The starting design was a nanobody of 125 residues, set against the β-strands of a bacterial thioesterase domain-containing protein. All structures here are models, and each effect on binding is a computational judgment of the interface rather than a measurement.

Target sequence: MERKQIARGHYLFAQANSLAVALIDAPVVLTGSARVRYKRPVQLGERVIAKAVVKVQKGNTYLISVYSYVEQDLVFKGQFIVTVPK

Starting nanobody: QVQLVESGGGSVQAGGSLRLSCVASGDVSSIQVMGWFRQAPGKEREGVAALLRKFGLTYYADSVKGRFTVSLDNAKNTVYLQMNSLKPEDTALYYCAAAVWIDDDTLPAEHYDYWGQGTQVTVSA

The predicted pose of the binder on its target:
């Protein structure tokens, strides 16, 4: 039996962080902090779809929630606090 | 780990006021949400108020809006619940709670990671 490879957590984080930054329409967006939860391992070959929303905004600071799915399974969620420099 | 200790509970007549305090200690830098919950005898625990620590935003149950105010003193790691215009139906054991994650809804108890022991509030007619 061939061993299936597990997608690395760095991929899920990088995809989510890139989407969170891209969601803010500004020339420069900085990720100040992130909190992440990996809900299950993702196998090599599984297609991950990330969805992001602005949950909270106050001034130049945003809370972006990112939820990543394989089909209907939530496999990753992240909260990114991002800032648009003044 | 985070420890939460409530104080300020007591007995008051309807129309009165009380201020609850909750001191957080331990790994307090991890805390993103502070919340207040209450449980009356024979009822499920319900969310009363919550505060998002980094944003200063507050959320309230409909039954307490306009009467209760949650606030935070970051220097003392203390969250307060100012309860005004108290009613007999506010009688309950009040709990402080903290979460390291900001969920979509801040009032469900399952979203909170740390809990205090509770402080009793009794409001007589």

Residues are numbered sequentially along each chain, not by an antibody scheme, and mutations always refer to the binder.

In CDR1, S30 made a backbone hydrogen bond to the target's R35, and Q32 lay against that arginine. In CDR2, K54 rested on target I81, while F55 packed against target V56, T61, Y62 and L63 and made a backbone hydrogen bond to K58. In CDR3, V100 also had a backbone bond to target R35, and W101 covered target R35, V36, R37, K77, G78 and Q79. Beside it, I102 touched target L63 and bonded through the backbone to Q79, and D104 formed a salt bridge with target K55 and a hydrogen bond to Y67. This design was the first running best.

The first design combined L52F, F55Q and I102R, and weaker binding was computed for it. The model could not place it with confidence, so its new contacts are unknown. L52 had only grazed target V56, but F55 and I102 both lay on target L63. Putting a polar amide and a charge against that hydrophobic surface may have been costly.

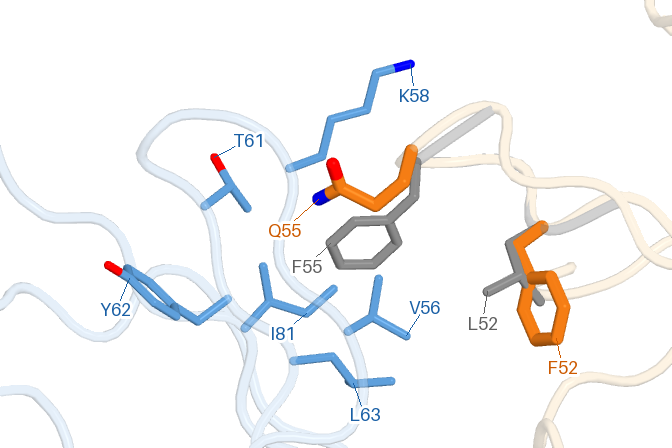
F55Q and L52F, laid onto the earlier pose near target V56, T61 and L63, with old side chains gray, new ones orange and target residues blue. Dashes in these pictures mark polar contacts in a single prediction; some don't hold up in repeat predictions, and the text doesn't count them.

With W101Y, I102L and D104E in CDR3, the nanobody was predicted to be a looser binder than the running best. No reliable pose emerged. Each swap looks conservative, yet tyrosine offers less surface than the tryptophan spanning target R35 to Q79, leucine branches differently, and glutamate shifts the charge that met target K55. Any of these could have mattered.

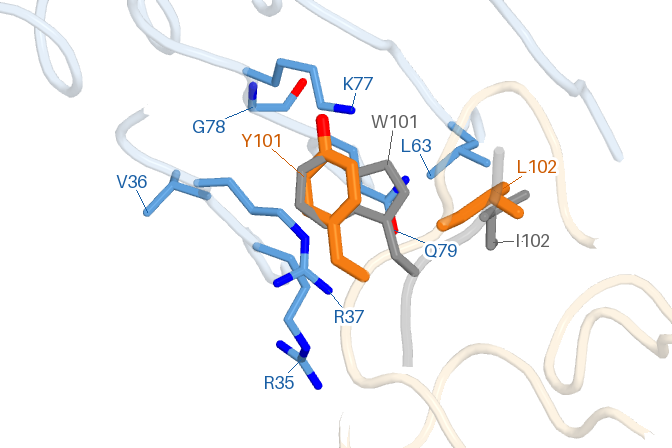
W101Y and I102L beside target R35, R37, L63 and Q79.

Q32W, in CDR1, made the binder more potent by prediction. The glutamine had packed only on target R35, whereas the tryptophan reached S33, A34, Q79 and I81 as well. A broad, flat ring can lie across neighboring strands and bury the hydrocarbon parts of even polar side chains, which probably explains the gain. This single mutation became part of the running best.

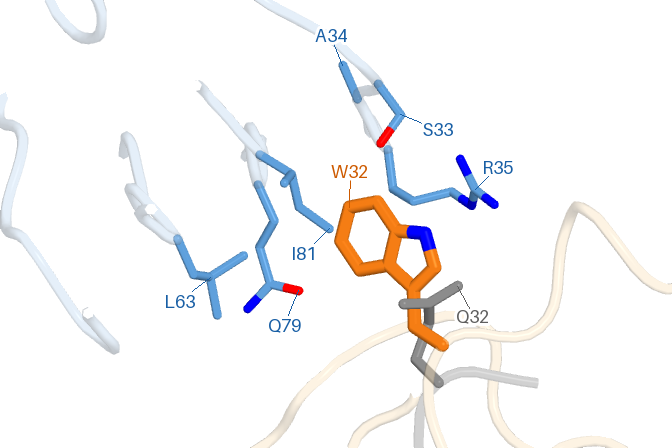
Q32W with target S33, A34, R35, Q79 and I81.

Together, S29D, F55W and I102F greatly weakened predicted binding. S29 had been marginal, just brushing target R35, and the variant had no trustworthy pose to inspect. Since F55 and I102 shared target L63, enlarging both may have crowded that patch.

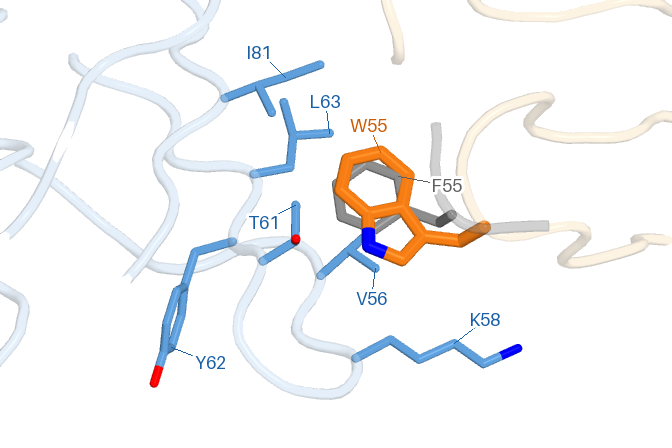
F55W among target V56, K58, T61, Y62 and L63.

S30Y, M34L and V100T gave a design expected to bind better. Y30 kept the backbone hydrogen bond to target R35, and position 34 made no steady contact as either residue. V100 had slipped to a light touch on target R35 and R37 in the running best, and T100 restored the backbone bond to R35. That may have helped, but no mutation was isolated, and all three were carried forward.

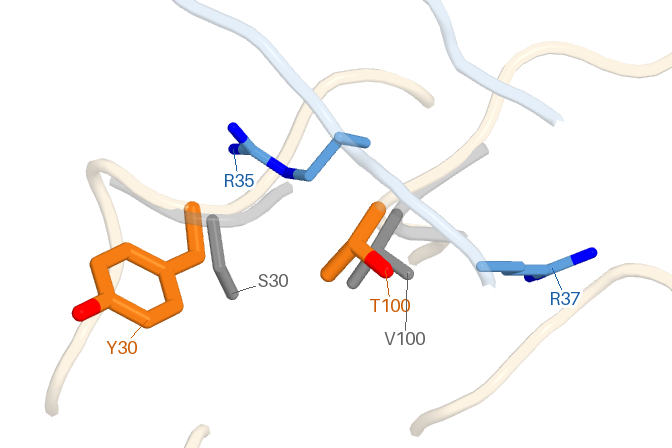
S30Y and V100T near target R35 and R37.

For S29N, G56V and I102M, the prediction was a large setback. The contacts do not explain it. N29 gained a backbone bond to target R35, position 56 still grazed target K58, and M102 added target V56 to the contacts isoleucine had made. One possibility is that CDR2 needed glycine, which allows backbone angles that valine resists.

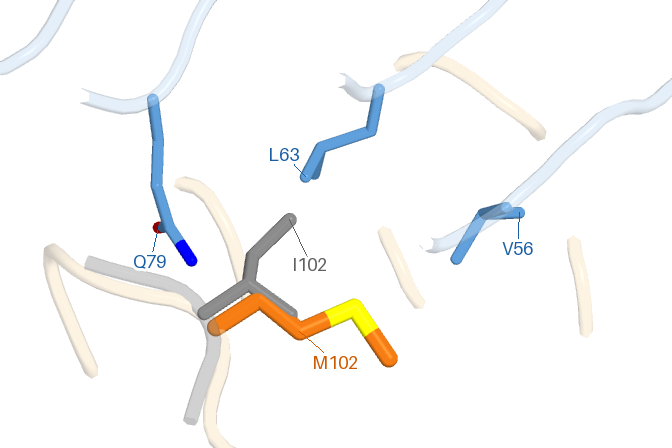
I102M with target V56, L63 and Q79.

Essentially unaltered binding was computed for L57I, in CDR2. Both isomers packed against target K58, presumably along the hydrocarbon stem of the lysine, so the position of the branch seemed to matter little. The running best kept its leucine.

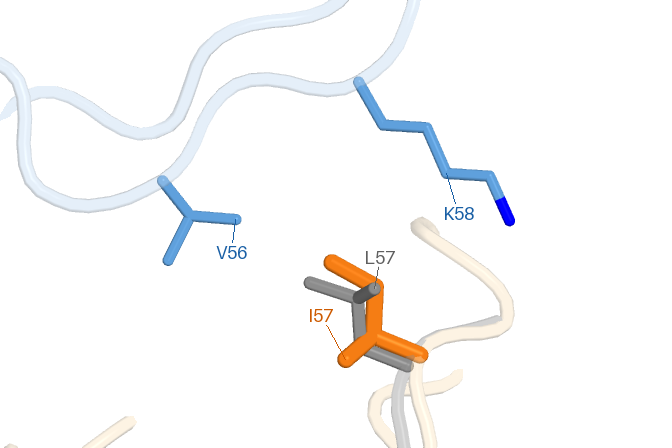
L57I beside target V56 and K58.

The design carrying F55L, L57G and W101L was modelled as a far looser binder. Its placement was uncertain. The mutations removed the ring on target V56 and L63, the side chain on target K58 and the ring across target R35 and R37, so a loss of buried surface is the likely reading.

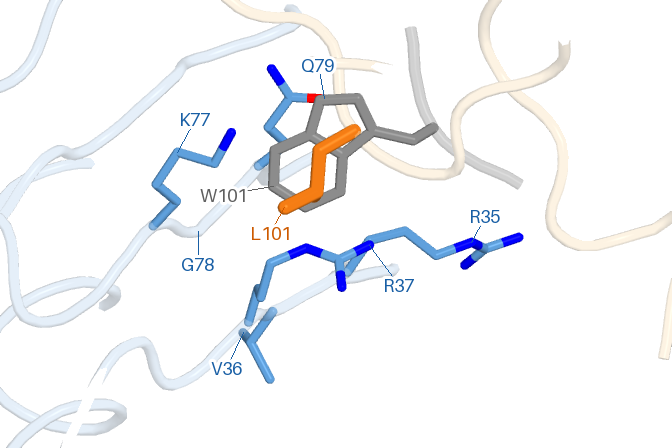
W101L against target R35, V36, R37 and Q79.

Y30S, K54H and P108I left the binder about equally potent in the prediction. Serine made the same backbone bond to target R35 as tyrosine, histidine took over the lysine's contact with target I81, and position 108 had no lasting contact. Because a backbone bond needs no particular side chain, tolerance at position 30 made sense. None of these was kept.

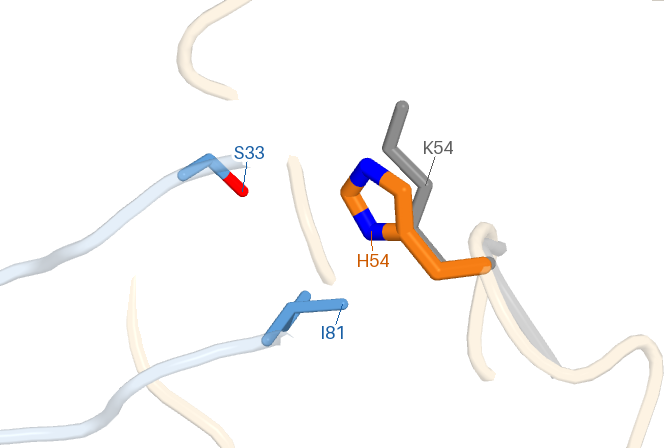
K54H near target S33 and I81.

W32V, G56Y and W101E sharply weakened modelled binding. No dependable pose was found. Both tryptophans flanking target R35 were gone, and a bulky ring replaced the glycine near target K58. Glutamate might seem a natural partner for the target's R35, R37 and K77, but here it evidently did not make up for the other changes.

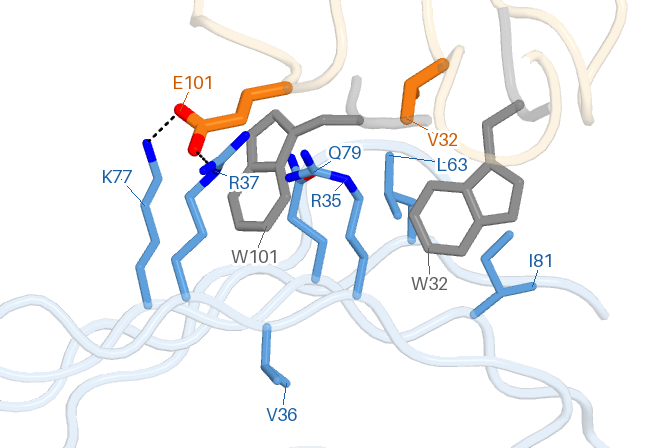
W101E and W32V with target R35, R37, K77, Q79 and I81.

K54A, T106K and A109P were predicted to make the nanobody bind better. Alanine still packed on target I81, and neither CDR3 position touched the target steadily before or after. Removing a flexible, charged side chain from beside an isoleucine could have helped, as could stiffening CDR3 with proline, but the contacts cannot decide. All three joined the running best.

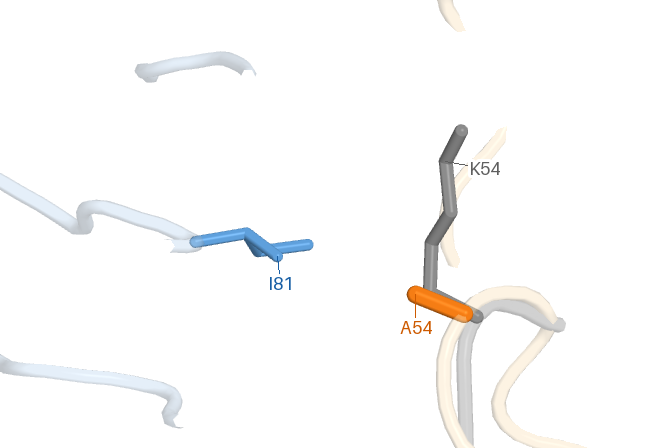
K54A next to target I81.

I31P, F55W and T100V amounted to a predicted setback. Position 31 still only skimmed target R35, V100 kept its backbone bond there, and Y30 began packing on that arginine. W55 gained packing on target K58 and I81 and a hydrogen bond to the backbone of T61, but lost Y62, while the binder's A54 came off I81. The larger ring may have displaced its neighbor, although the proline could also have altered CDR1. New contacts did not guarantee a better design.

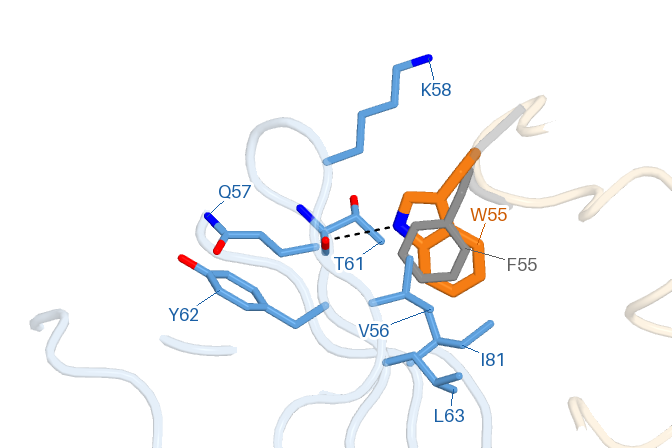
F55W among target V56, K58, T61, Y62, L63 and I81.

For L57Q alone, weaker binding was computed. Leucine had packed on target K58, whereas glutamine lost that contact and only brushed target V56. The binder's F55 picked up target I81, which did not compensate. Set beside the neutral isoleucine swap, this suggests that position 57 wanted a nonpolar surface against the lysine's stem.

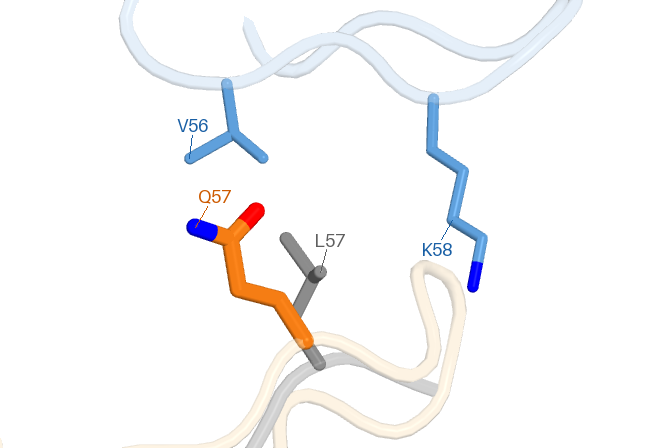
L57Q beside target V56 and K58.

With Y30M, A54V and F55L, the expected result was a looser binder. M30 kept the backbone bond to target R35, the binder's S29 gained one, and V54 stayed on target I81. The clearest change was at L55, which touched target V56, Q57 and T61 but gave up Y62, L63 and the backbone bond to K58. Leucine probably could not fill the space the ring had occupied.

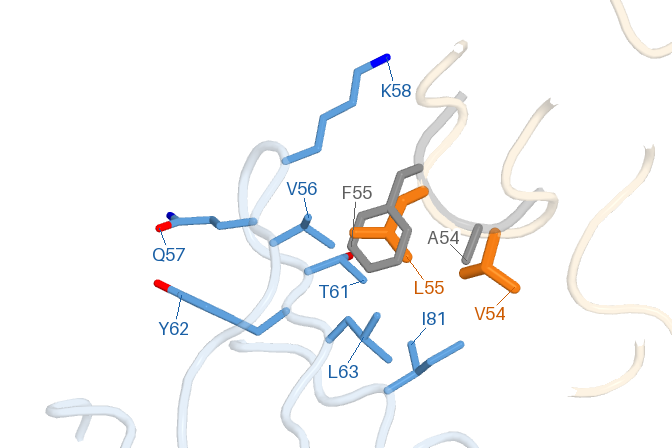
F55L and A54V with target V56, Q57, T61, L63 and I81.

W32Y, L52A and W101P rendered the binder far less potent by prediction. The model gave no convincing pose. L52 had been peripheral, but both tryptophans had covered target R35 and Q79. Proline also constrains the backbone and lacks an amide hydrogen, so it may have disturbed the bonds made by the binder's neighboring T100 and I102.

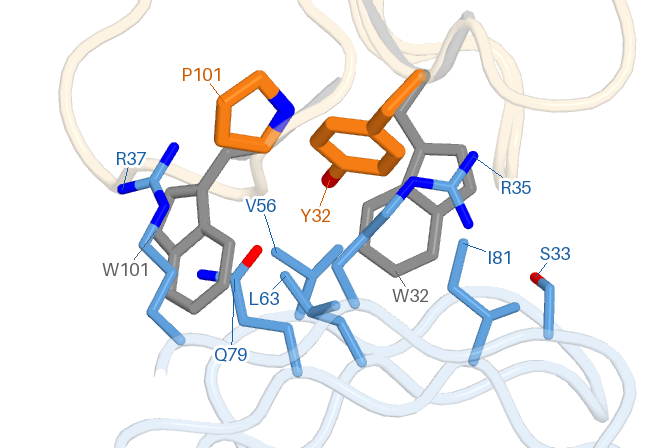
W32Y and W101P, laid onto the earlier pose near target R35, R37, Q79 and I81.

L52I, F55L and L57M, all in CDR2, greatly weakened predicted binding. I52 lost the faint contact with target V56, while M57 packed on both V56 and K58 of the target. L55 lay on target V56, Q57, K58 and T61, again without Y62, L63 or the backbone bond. This repeated loss points toward a need for the ring, though it does not account for the size of the drop.

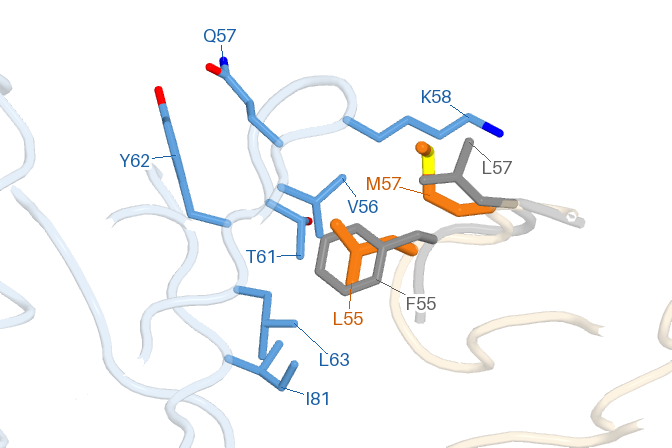
F55L and L57M among target V56, Q57, K58, T61 and L63.

D104F, in CDR3, was expected to make the nanobody bind worse. Aspartate had formed a salt bridge with target K55, and phenylalanine found no stable contact in its place. As this was the only mutation, the lost charge pair is the natural explanation. An aromatic ring was of little use with nothing to pack against.

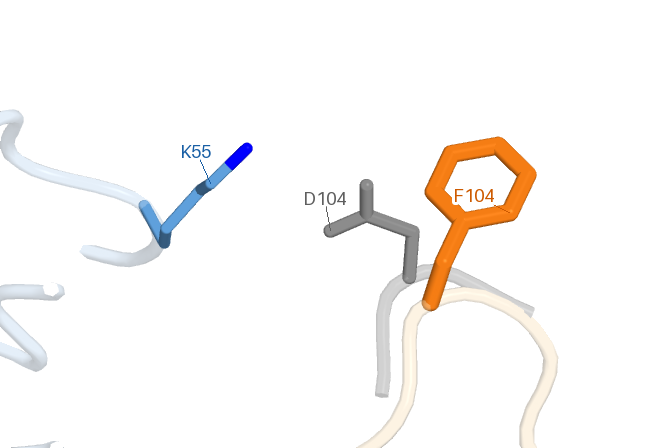
D104F near target K55.

Y30T, W32Y and A54L came out as a large predicted setback. Y32 made hydrogen bonds to target S33 and R35 and still packed on R35, but no longer covered A34, Q79 or I81. The binder's T30 and T100 both lost their backbone bonds to target R35, although S29 gained one. L54 stayed on target I81, joined by F55. The new polar bonds seem to have been a poor exchange for the tryptophan's reach, though the other mutations may have contributed.

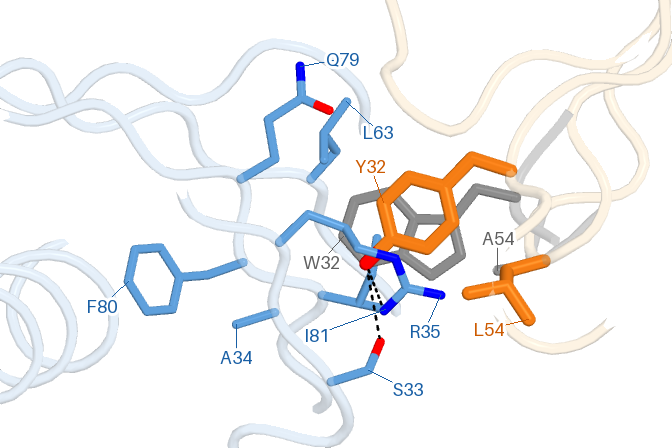
W32Y and A54L with target S33, A34, R35, Q79 and I81.

The best design overall therefore carried S30Y, Q32W, M34L, K54A, V100T, T106K and A109P. It was predicted to bind far better than the start, with moderate confidence in its modelled interface.

Final nanobody: QVQLVESGGGSVQAGGSLRLSCVASGDVSYIWVLGWFRQAPGKEREGVAALLRAFGLTYYADSVKGRFTVSLDNAKNTVYLQMNSLKPEDTALYYCAAATWIDDDKLPPEHYDYWGQGTQVTVSA

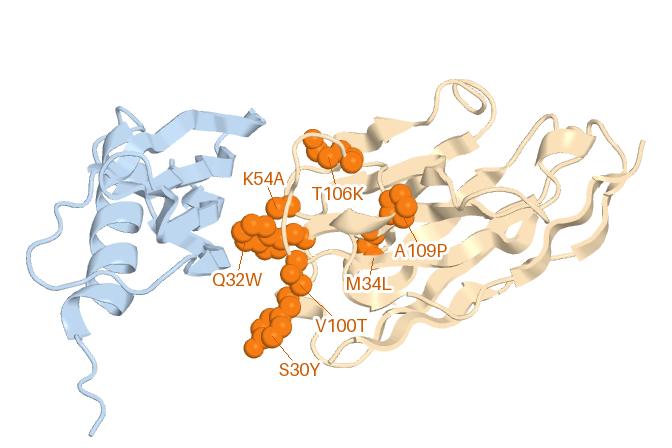
The whole final complex, with the target pale blue, the binder pale orange and side chains that differ from the start as orange spheres.

For this target, the predictions favor broad aromatic side chains laid across the strands. W32, covering target S33 to R35 along with Q79 and I81, had the most direct support. W101 over target R35 to R37 and K77 to Q79, F55 on the patch around target V56 and L63, and I102 beside it also appear worth keeping. Every design that replaced one of these fared worse, although always with other mutations present.

Around that core, the predictions favor leucine or isoleucine at position 57 against target K58, and aspartate at 104 opposite target K55. Positions 30 and 100 bond to target R35 through the backbone and seem less particular about side chains, while alanine suffices at 54 against target I81. They argue against shrinking the key rings, enlarging F55, replacing the binder's G56 with something bulky, putting polar groups on the hydrophobic contacts, or giving up the salt bridge.